# Shaping an antibody against a Lentilactobacillus LSM domain-containing protein

The target is an LSM domain-containing protein from Lentilactobacillus: MTTTSSQFISVLMKAFLHKQMVSVELTDSHLSGSVIGIRDSQLFLQTLDKQITKIPLDQIKSAKVL

The starting antibody Fv, with its heavy (HC) and light (LC) chains each numbered sequentially, is: VH: QVQLVESGGNVVQPGRSLRLSCTASGFTFSDSVMHWVRQAPDKGLEWVAIISDDGDFEFYADSVKGRFTISRDNSKDTLYLQMNSLRAEDTAVYYCAKGREGDDDALVIDVWGQGTTVTVSS VL: DIQMTQSPSTLSASVGDRVTITCRASQSIDDELAWYQQKPGKAPKLLIYKASNLASGVPSRFSGSGSGTEFTLTISGLQPDDFATYYCQQYYGSFTFGQGTKVEIK

Computed backbone of the complex, before any changes:
Amino acid sequence: MTTTSSQFISVLMKAFLHKQMVSVELTDSHLSGSVIGIRDSQLFLQTLDKQITKIPLDQIKSAKVL
Amino acid sequence: QVQLVESGGNVVQPGRSLRLSCTASGFTFSDSVMHWVRQAPDKGLEWVAIISDDGDFEFYADSVKGRFTISRDNSKDTLYLQMNSLRAEDTAVYYCAKGREGDDDALVIDVWGQGTTVTVSS
Amino acid sequence: DIQMTQSPSTLSASVGDRVTITCRASQSIDDELAWYQQKPGKAPKLLIYKASNLASGVPSRFSGSGSGTEFTLTISGLQPDDFATYYCQQYYGSFTFGQGTKVEIK
């Protein structure tokens, strides 16, 4: 299954610019955090424990602002 | 006066690389989201890439993903597009474009450059 | 990807006419729609953002309306300067442009 990252990129960029938290849906889970950036086709998400997780964009099914 | 001036367009063979530059003046470049948009001869507009004001957020159209890289140097007020593995369908005028000021409208393009022409043919 | 479909592709009109161009999105984009004007050999120019907000310096004869999936650009009292190609663009999910509508002199 191919989900185009273009369907949620504006949501992620707006959250990045407005310093809002997001929830991203993966295959079997959800992750929540602050968008630190997108580089090399990877989302850099800082979770509440202050850890930064790199998530390949092609693994993200959806995103929403919290 | 806001101005965006593209350069680096050329005629090249398929498989080659080009680097486009866009110099900005008349606004605070480091506060603006920037885009590249292209237009093939006698065709419509096609969005290519976006980069955030600080450069930490970059995203690409599927047609160029993995081949093109957007970047910026805020100390030189310059936007770049590195184009690798060029194909005939990449032939277009390439426009540098500035996002509006303000968080709510930052993704809206408000000023365009004059464009630089890339022709990919054998 | 969100597809933007403009109609008509080409439109013939006279100075003074009221012209309406439509843009339909393949899914709801709320009000995150911009309109651009482009003349031959020139870069595009922003007319409308957020479906209905007039950009600075754009004449009041231009107006935009719509939300969700259906949007219109209206030119009331067409002027010689308005013969151009018009594009819509969504910025809700990505940055897809419509295919353009050419407004020609009749």

All structures and changes in binding described here are computed predictions, not measurements.

## The HC and LC loops at the target's helix

Does HC F57M favour binding or disfavour it? The prediction favours it. In CDR-H2, the phenylalanine rests against target I9, L12, M13, F16, V35 and I38, a hydrophobic patch where helix meets strand. Methionine gives up I9, keeps the rest and adds G37, while HC W47 takes up the contact with I9. A flexible, nonpolar side chain may let its neighbours settle more comfortably here. The mutation is carried forward.

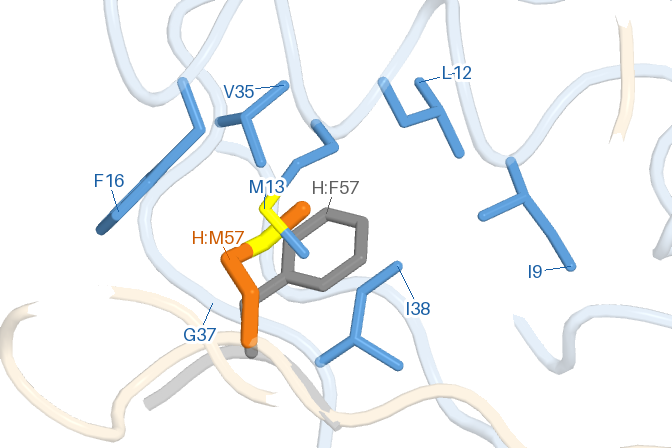
HC F57M, with the old side chain in gray, the new one in orange, and target I9, L12, M13, F16, V35, G37 and I38 in blue. In every panel, a dashed line is a polar contact in that particular model; a bond that most other predictions lack is treated as absent in the text.

How does LC G93A alter the way the binder recognises the target? Predicted recognition worsens sharply. This CDR-L3 glycine forms a backbone-to-backbone hydrogen bond with target I9, and the alanine variant cannot be placed reliably on the target. The added methyl group may disturb the loop in its present sequence, but there are no new contacts to confirm that. Glycine stays.

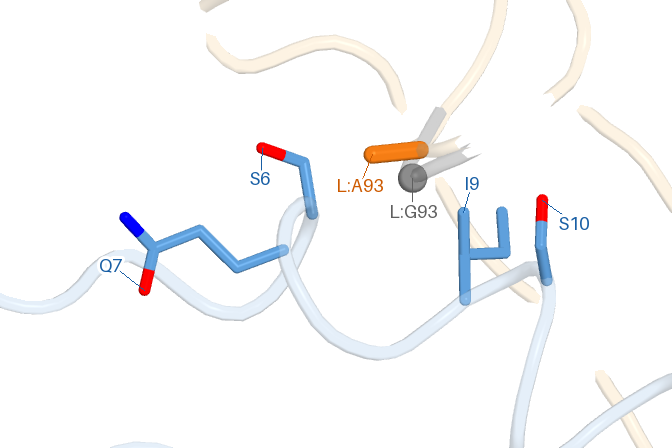
LC G93A beside target S6, Q7, I9 and S10.

Should the variant with HC S52M, D54V and D104H bind worse than the best design so far? Yes, it is predicted to bind far worse, and it is dropped. Beforehand, HC S52 lies against target M13 and F16, HC D54 meets F16, and HC D104 in CDR-H3 grazes H18. Afterwards, no dependable arrangement emerges. Crowding near F16 is plausible, though no single mutation can be blamed.

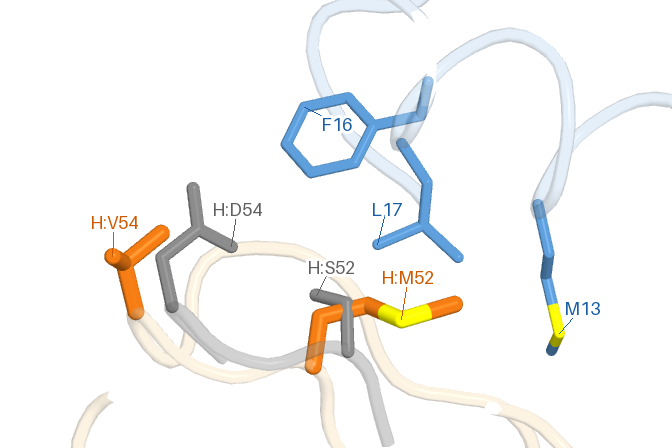
HC S52M and D54V with target M13, F16 and L17.

Is the variant with HC I51F, F59L and L107Q expected to keep, gain or lose binding? It is expected to lose a great deal, so it is set aside. HC I51 only brushes target M13, but HC F59 covers I9, L12, M13 and I38, and HC L107 in CDR-H3 lies along S10, M13 and K14. The variant has no trustworthy bound structure. Shrinking one hydrophobic side chain and making another polar could cost packing, although the added bulk at HC 51 may also matter.

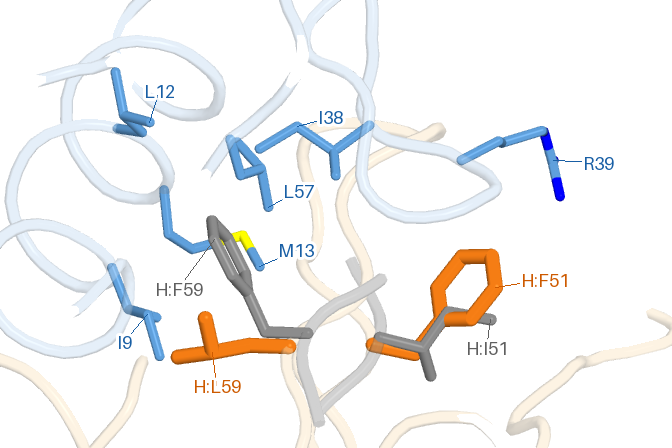
HC F59L and I51F, laid onto the earlier design's pose, with target I9, L12, M13, I38, R39 and L57.

## CDR-H2 along the target's strand

Does HC G55Q reduce how well the binder holds onto the target? Yes, the modelled hold is reduced. Neither residue makes a lasting target contact in this comparison, and HC F59 even gains one with target L57, so the contacts do not explain the loss. Glycine, which is retained, may permit a loop shape that glutamine resists.

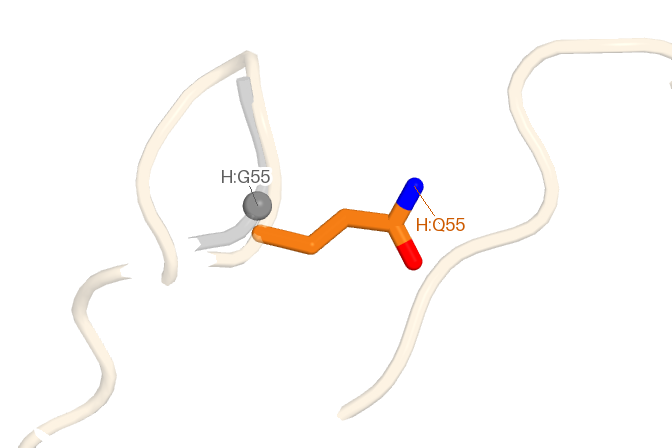
HC G55Q, with no target residue near enough to be drawn.

Is the HC E58Q variant worse at binding than the best design so far? Yes, it is predicted to be worse. The glutamate's backbone hydrogen-bonds to the backbone of target I38, whereas glutamine hardly reaches that residue. Both have the same backbone groups, so the effect is presumably indirect: a negative charge near target R39 may help keep this stretch in place. Glutamate stays.

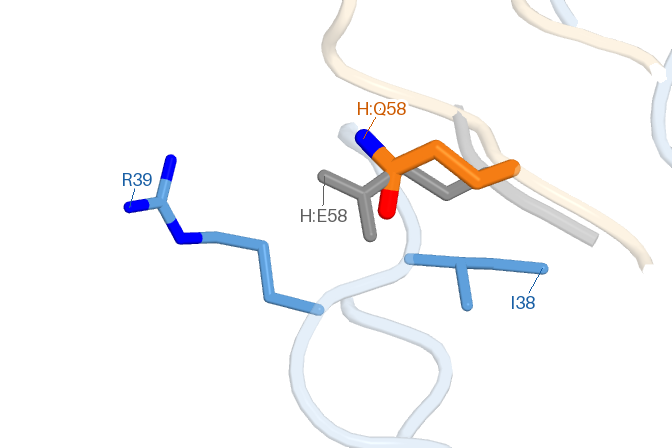
HC E58Q next to target I38 and R39.

Does HC M57W favour binding or disfavour it? The prediction strongly disfavours it. Methionine fits among target L12, M13, F16, V35, G37 and I38, while the tryptophan variant finds no convincing placement. Since phenylalanine also fits here, the likely trouble is the size and shape of the double ring. Methionine remains.

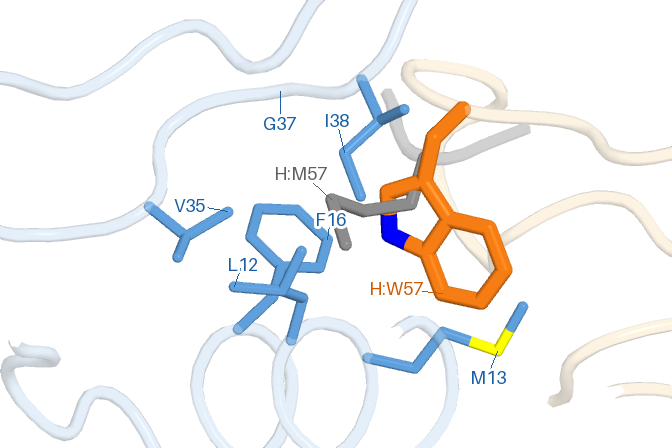
HC M57W among target L12, M13, F16, V35, G37 and I38.

## Around target S10 and the end of the helix

How does LC Y92G alter the way the binder recognises the target? Predicted recognition improves, and the mutation is kept. Tyrosine and glycine alike only skim target S10. The gains appear elsewhere, as LC S94 meets target I9 and HC F59 meets target L57. Removing a bulky ring that contributes little may let CDR-L3 and its surroundings sit better.

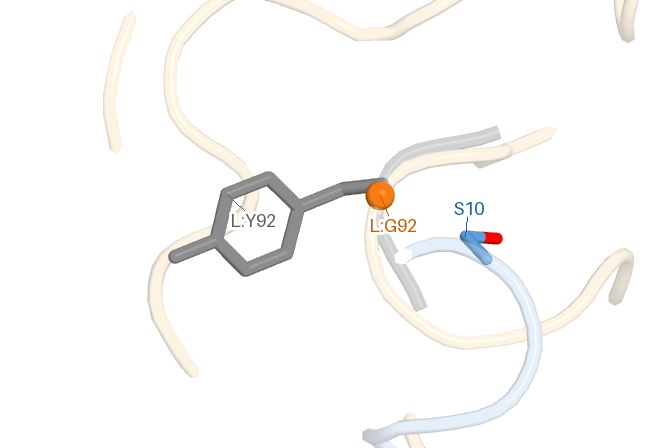
LC Y92G beside target S10.

Should the variant with HC D56N, D103E and A106E bind worse than the best design so far? No, it is predicted to bind better, and all three mutations go forward. HC 56 keeps its contact with target F16 and its backbone bond to I38. HC 103 keeps its backbone bond to H18 but stops leaning on that residue.

The clearest change is at HC 106 in CDR-H3. Alanine scarcely reaches target L17, while the longer glutamate lies against L17 and H18 and hydrogen-bonds to the histidine. LC D1 and G92 also gain hydrogen bonds, to target S6 and S10 respectively. HC E106 is an appealing explanation, but this trial does not isolate it.

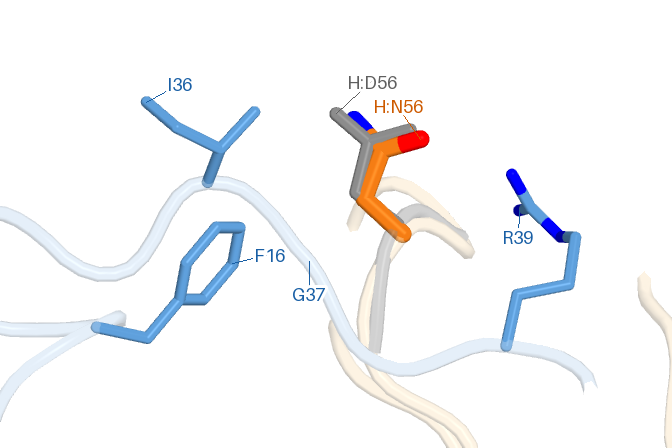
HC D56N with target F16, I36, G37 and R39.

Is the HC S52I variant expected to keep, gain or lose binding? It is expected to lose binding. Isoleucine preserves serine's contacts with target M13 and F16 and adds L17. However, HC D54 and N56 both come away from F16, and HC W47 leaves I9. A branched side chain may win its own contact by displacing its neighbours, so serine stays.

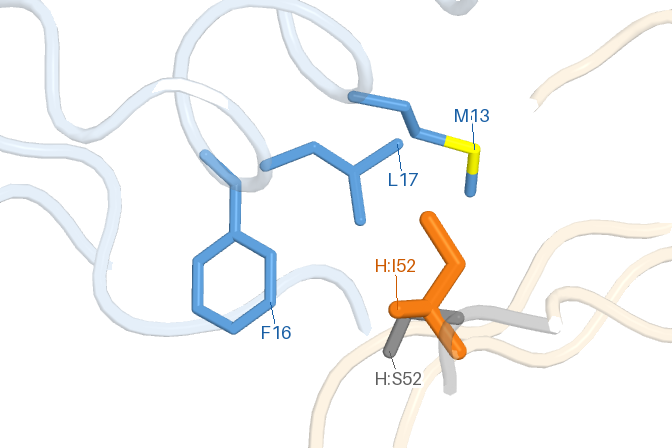
HC S52I facing target M13, F16 and L17.

Does HC D53P reduce how well the binder holds onto the target? No, the computed hold is about the same. Aspartate lightly touches target F16 and L17, and proline settles against L17. This edge of CDR-H2 seems to tolerate both a lost charge and a stiffer backbone. With no clear gain, the mutation is not adopted.

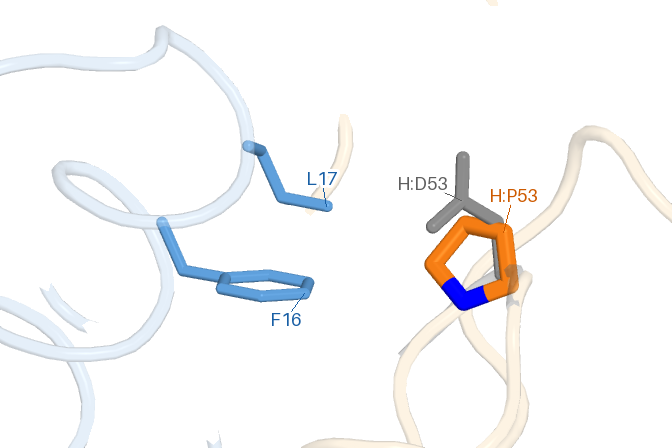
HC D53P near target F16 and L17.

## The helix face from target I9 to L17

Is the variant with HC F59W, HC L107V and LC G92M worse at binding than the best design so far? Yes, it is predicted to be far worse, and it is discarded. Tryptophan keeps phenylalanine's contacts with target I9 and L57. The shorter valine holds M13 but no longer reaches S10 or K14, and methionine trades a backbone bond to S10 for glancing contacts with Q7, S10 and V11.

Elsewhere, LC G93 loses its backbone bond to target I9, HC W47 leaves I9, and HC N56 leaves F16. The fit appears to loosen all along the helix, though each mutation's share is unknown.

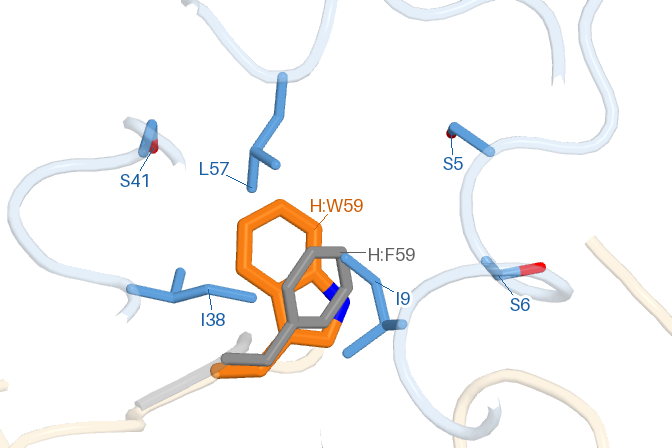
HC F59W with target S5, S6, I9, I38, S41 and L57.

Does HC V33T favour binding or disfavour it? Neither, the prediction suggests. The two side chains have similar shapes, and both reach from CDR-H1 to target L17, so a hydroxyl group seems acceptable here. Some backbone bonding to target S10 shifts from LC G92 and G93 to LC S94, which loses its contact with I9. Valine is retained.

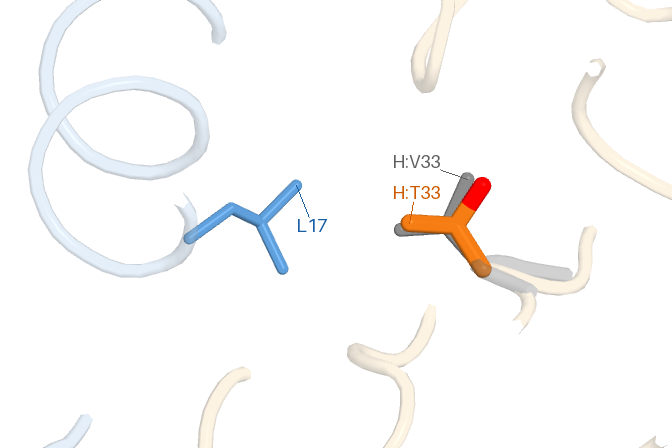
HC V33T beside target L17.

## The patch between helix and strand

How does HC M57E alter the way the binder recognises the target? Modelled recognition becomes much worse. Glutamate still meets target M13, F16 and I38 but loses L12, V35 and G37, while HC W47 and LC S94 both leave I9. Burying a charge among nonpolar residues is costly, which probably explains why a side chain of similar length fares so differently. Methionine stays.

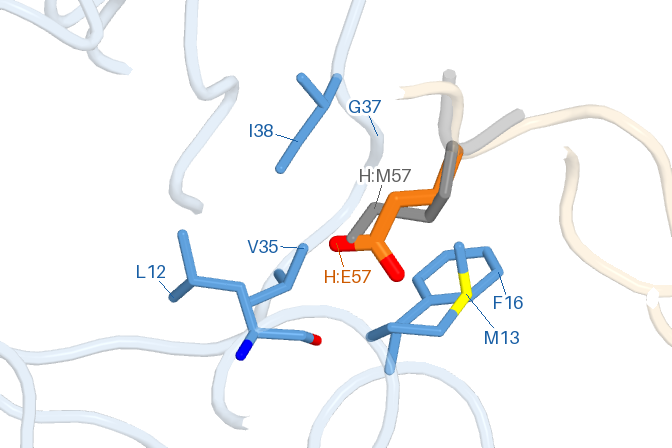
HC M57E among target L12, M13, F16, V35, G37 and I38.

Should the variant with HC M57F, HC E103D and LC G92Y bind worse than the best design so far? Yes, it is predicted to bind far worse, and it is not kept. All three mutations restore starting residues. Phenylalanine exchanges target G37 for I9, aspartate preserves the backbone bond to H18, and tyrosine gives up glycine's bond to S10 and only brushes S10 and V11.

LC G93 also loses a backbone bond to target S10, HC W47 leaves I9, and HC S52 leaves M13. The result agrees with the earlier gains from HC F57M and LC Y92G, but does not show which reversal costs most.

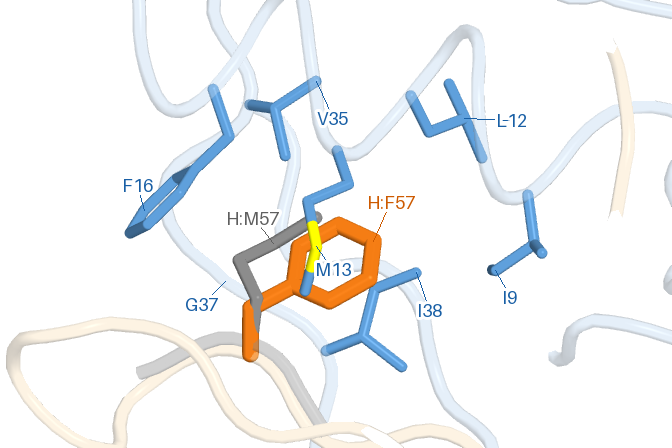
HC M57F with target I9, L12, M13, F16, V35, G37 and I38.

Is the variant with HC N56L, HC M57F and LC G93K expected to keep, gain or lose binding? It is expected to gain, and all three mutations are adopted. Leucine preserves the backbone bond to target I38 and offers F16 a nonpolar partner in place of asparagine. Phenylalanine again exchanges G37 for I9. Lysine loses glycine's backbone bond to F8, keeps those to I9 and S10, and lays its long side chain against Q7.

Around them, HC V33, E58 and F59 gain contacts with target M13, R39 and S5 respectively, while HC W47, HC S52 and LC G92 lose theirs with I9, M13 and S10. No one mutation can take the credit. Still, LC 93 evidently need not be glycine, despite the alanine result. The difference may lie in lysine's reach or in its changed surroundings, which now include glycine at LC 92.

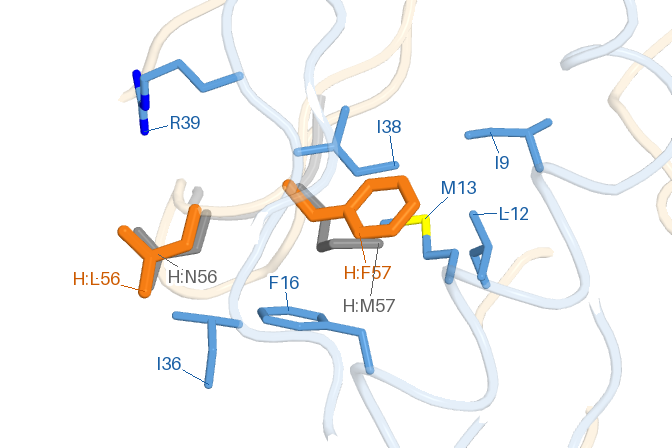
HC M57F and N56L with target I9, L12, M13, F16, I36, I38 and R39.

## The interface as a whole

The best design overall carries HC D56L, D103E and A106E with LC Y92G and G93K, and HC 57 is back to its original phenylalanine. It is predicted to bind far better than the starting antibody, through a confidently modelled interface.

Its sequence is: VH: QVQLVESGGNVVQPGRSLRLSCTASGFTFSDSVMHWVRQAPDKGLEWVAIISDDGLFEFYADSVKGRFTISRDNSKDTLYLQMNSLRAEDTAVYYCAKGREGEDDELVIDVWGQGTTVTVSS VL: DIQMTQSPSTLSASVGDRVTITCRASQSIDDELAWYQQKPGKAPKLLIYKASNLASGVPSRFSGSGSGTEFTLTISGLQPDDFATYYCQQYGKSFTFGQGTKVEIK

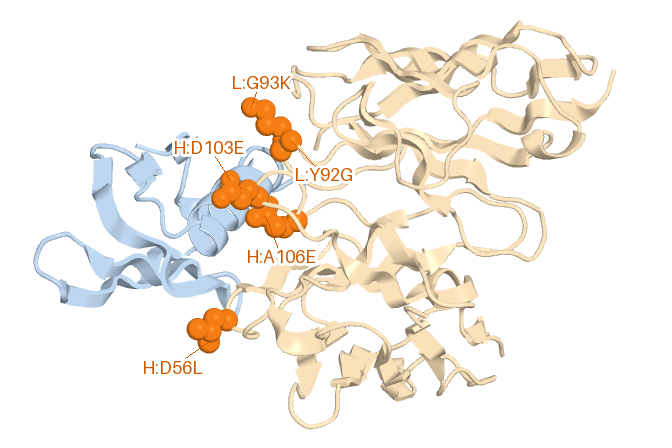
The whole final complex, with the target in pale blue, the binder in pale orange, and side chains that differ from the start as orange spheres.

What, then, does this target want from a binder? The predictions favour nonpolar cover for target I9, L12, M13, F16, V35 and I38, centred on HC 57. Methionine does better there in the direct comparison, while phenylalanine serves in the best combination. HC L56, F59 and L107 extend that cover, although none is tested alone.

Around this core, the predictions favour backbone hydrogen bonds from HC 56 and 58 to target I38, and from CDR-L3 to target I9 and S10. They prefer glutamate at HC 58, near target R39, and small residues at HC 52, HC 55 and LC 92. The best design also pairs HC E106 with target H18, LC K93 with Q7, and LC E32 with K14, though their separate contributions are unknown. HC 33 and 53 show some tolerance for change.

The predictions argue against tryptophan or a negative charge at HC 57, added bulk at HC 52 or 55 or LC 92, and alanine at LC 93 beside tyrosine at LC 92. Replacing HC F59 and L107 together also fares badly in both combinations tried. Above all, they favour side chains that fit without pushing their neighbours off the target.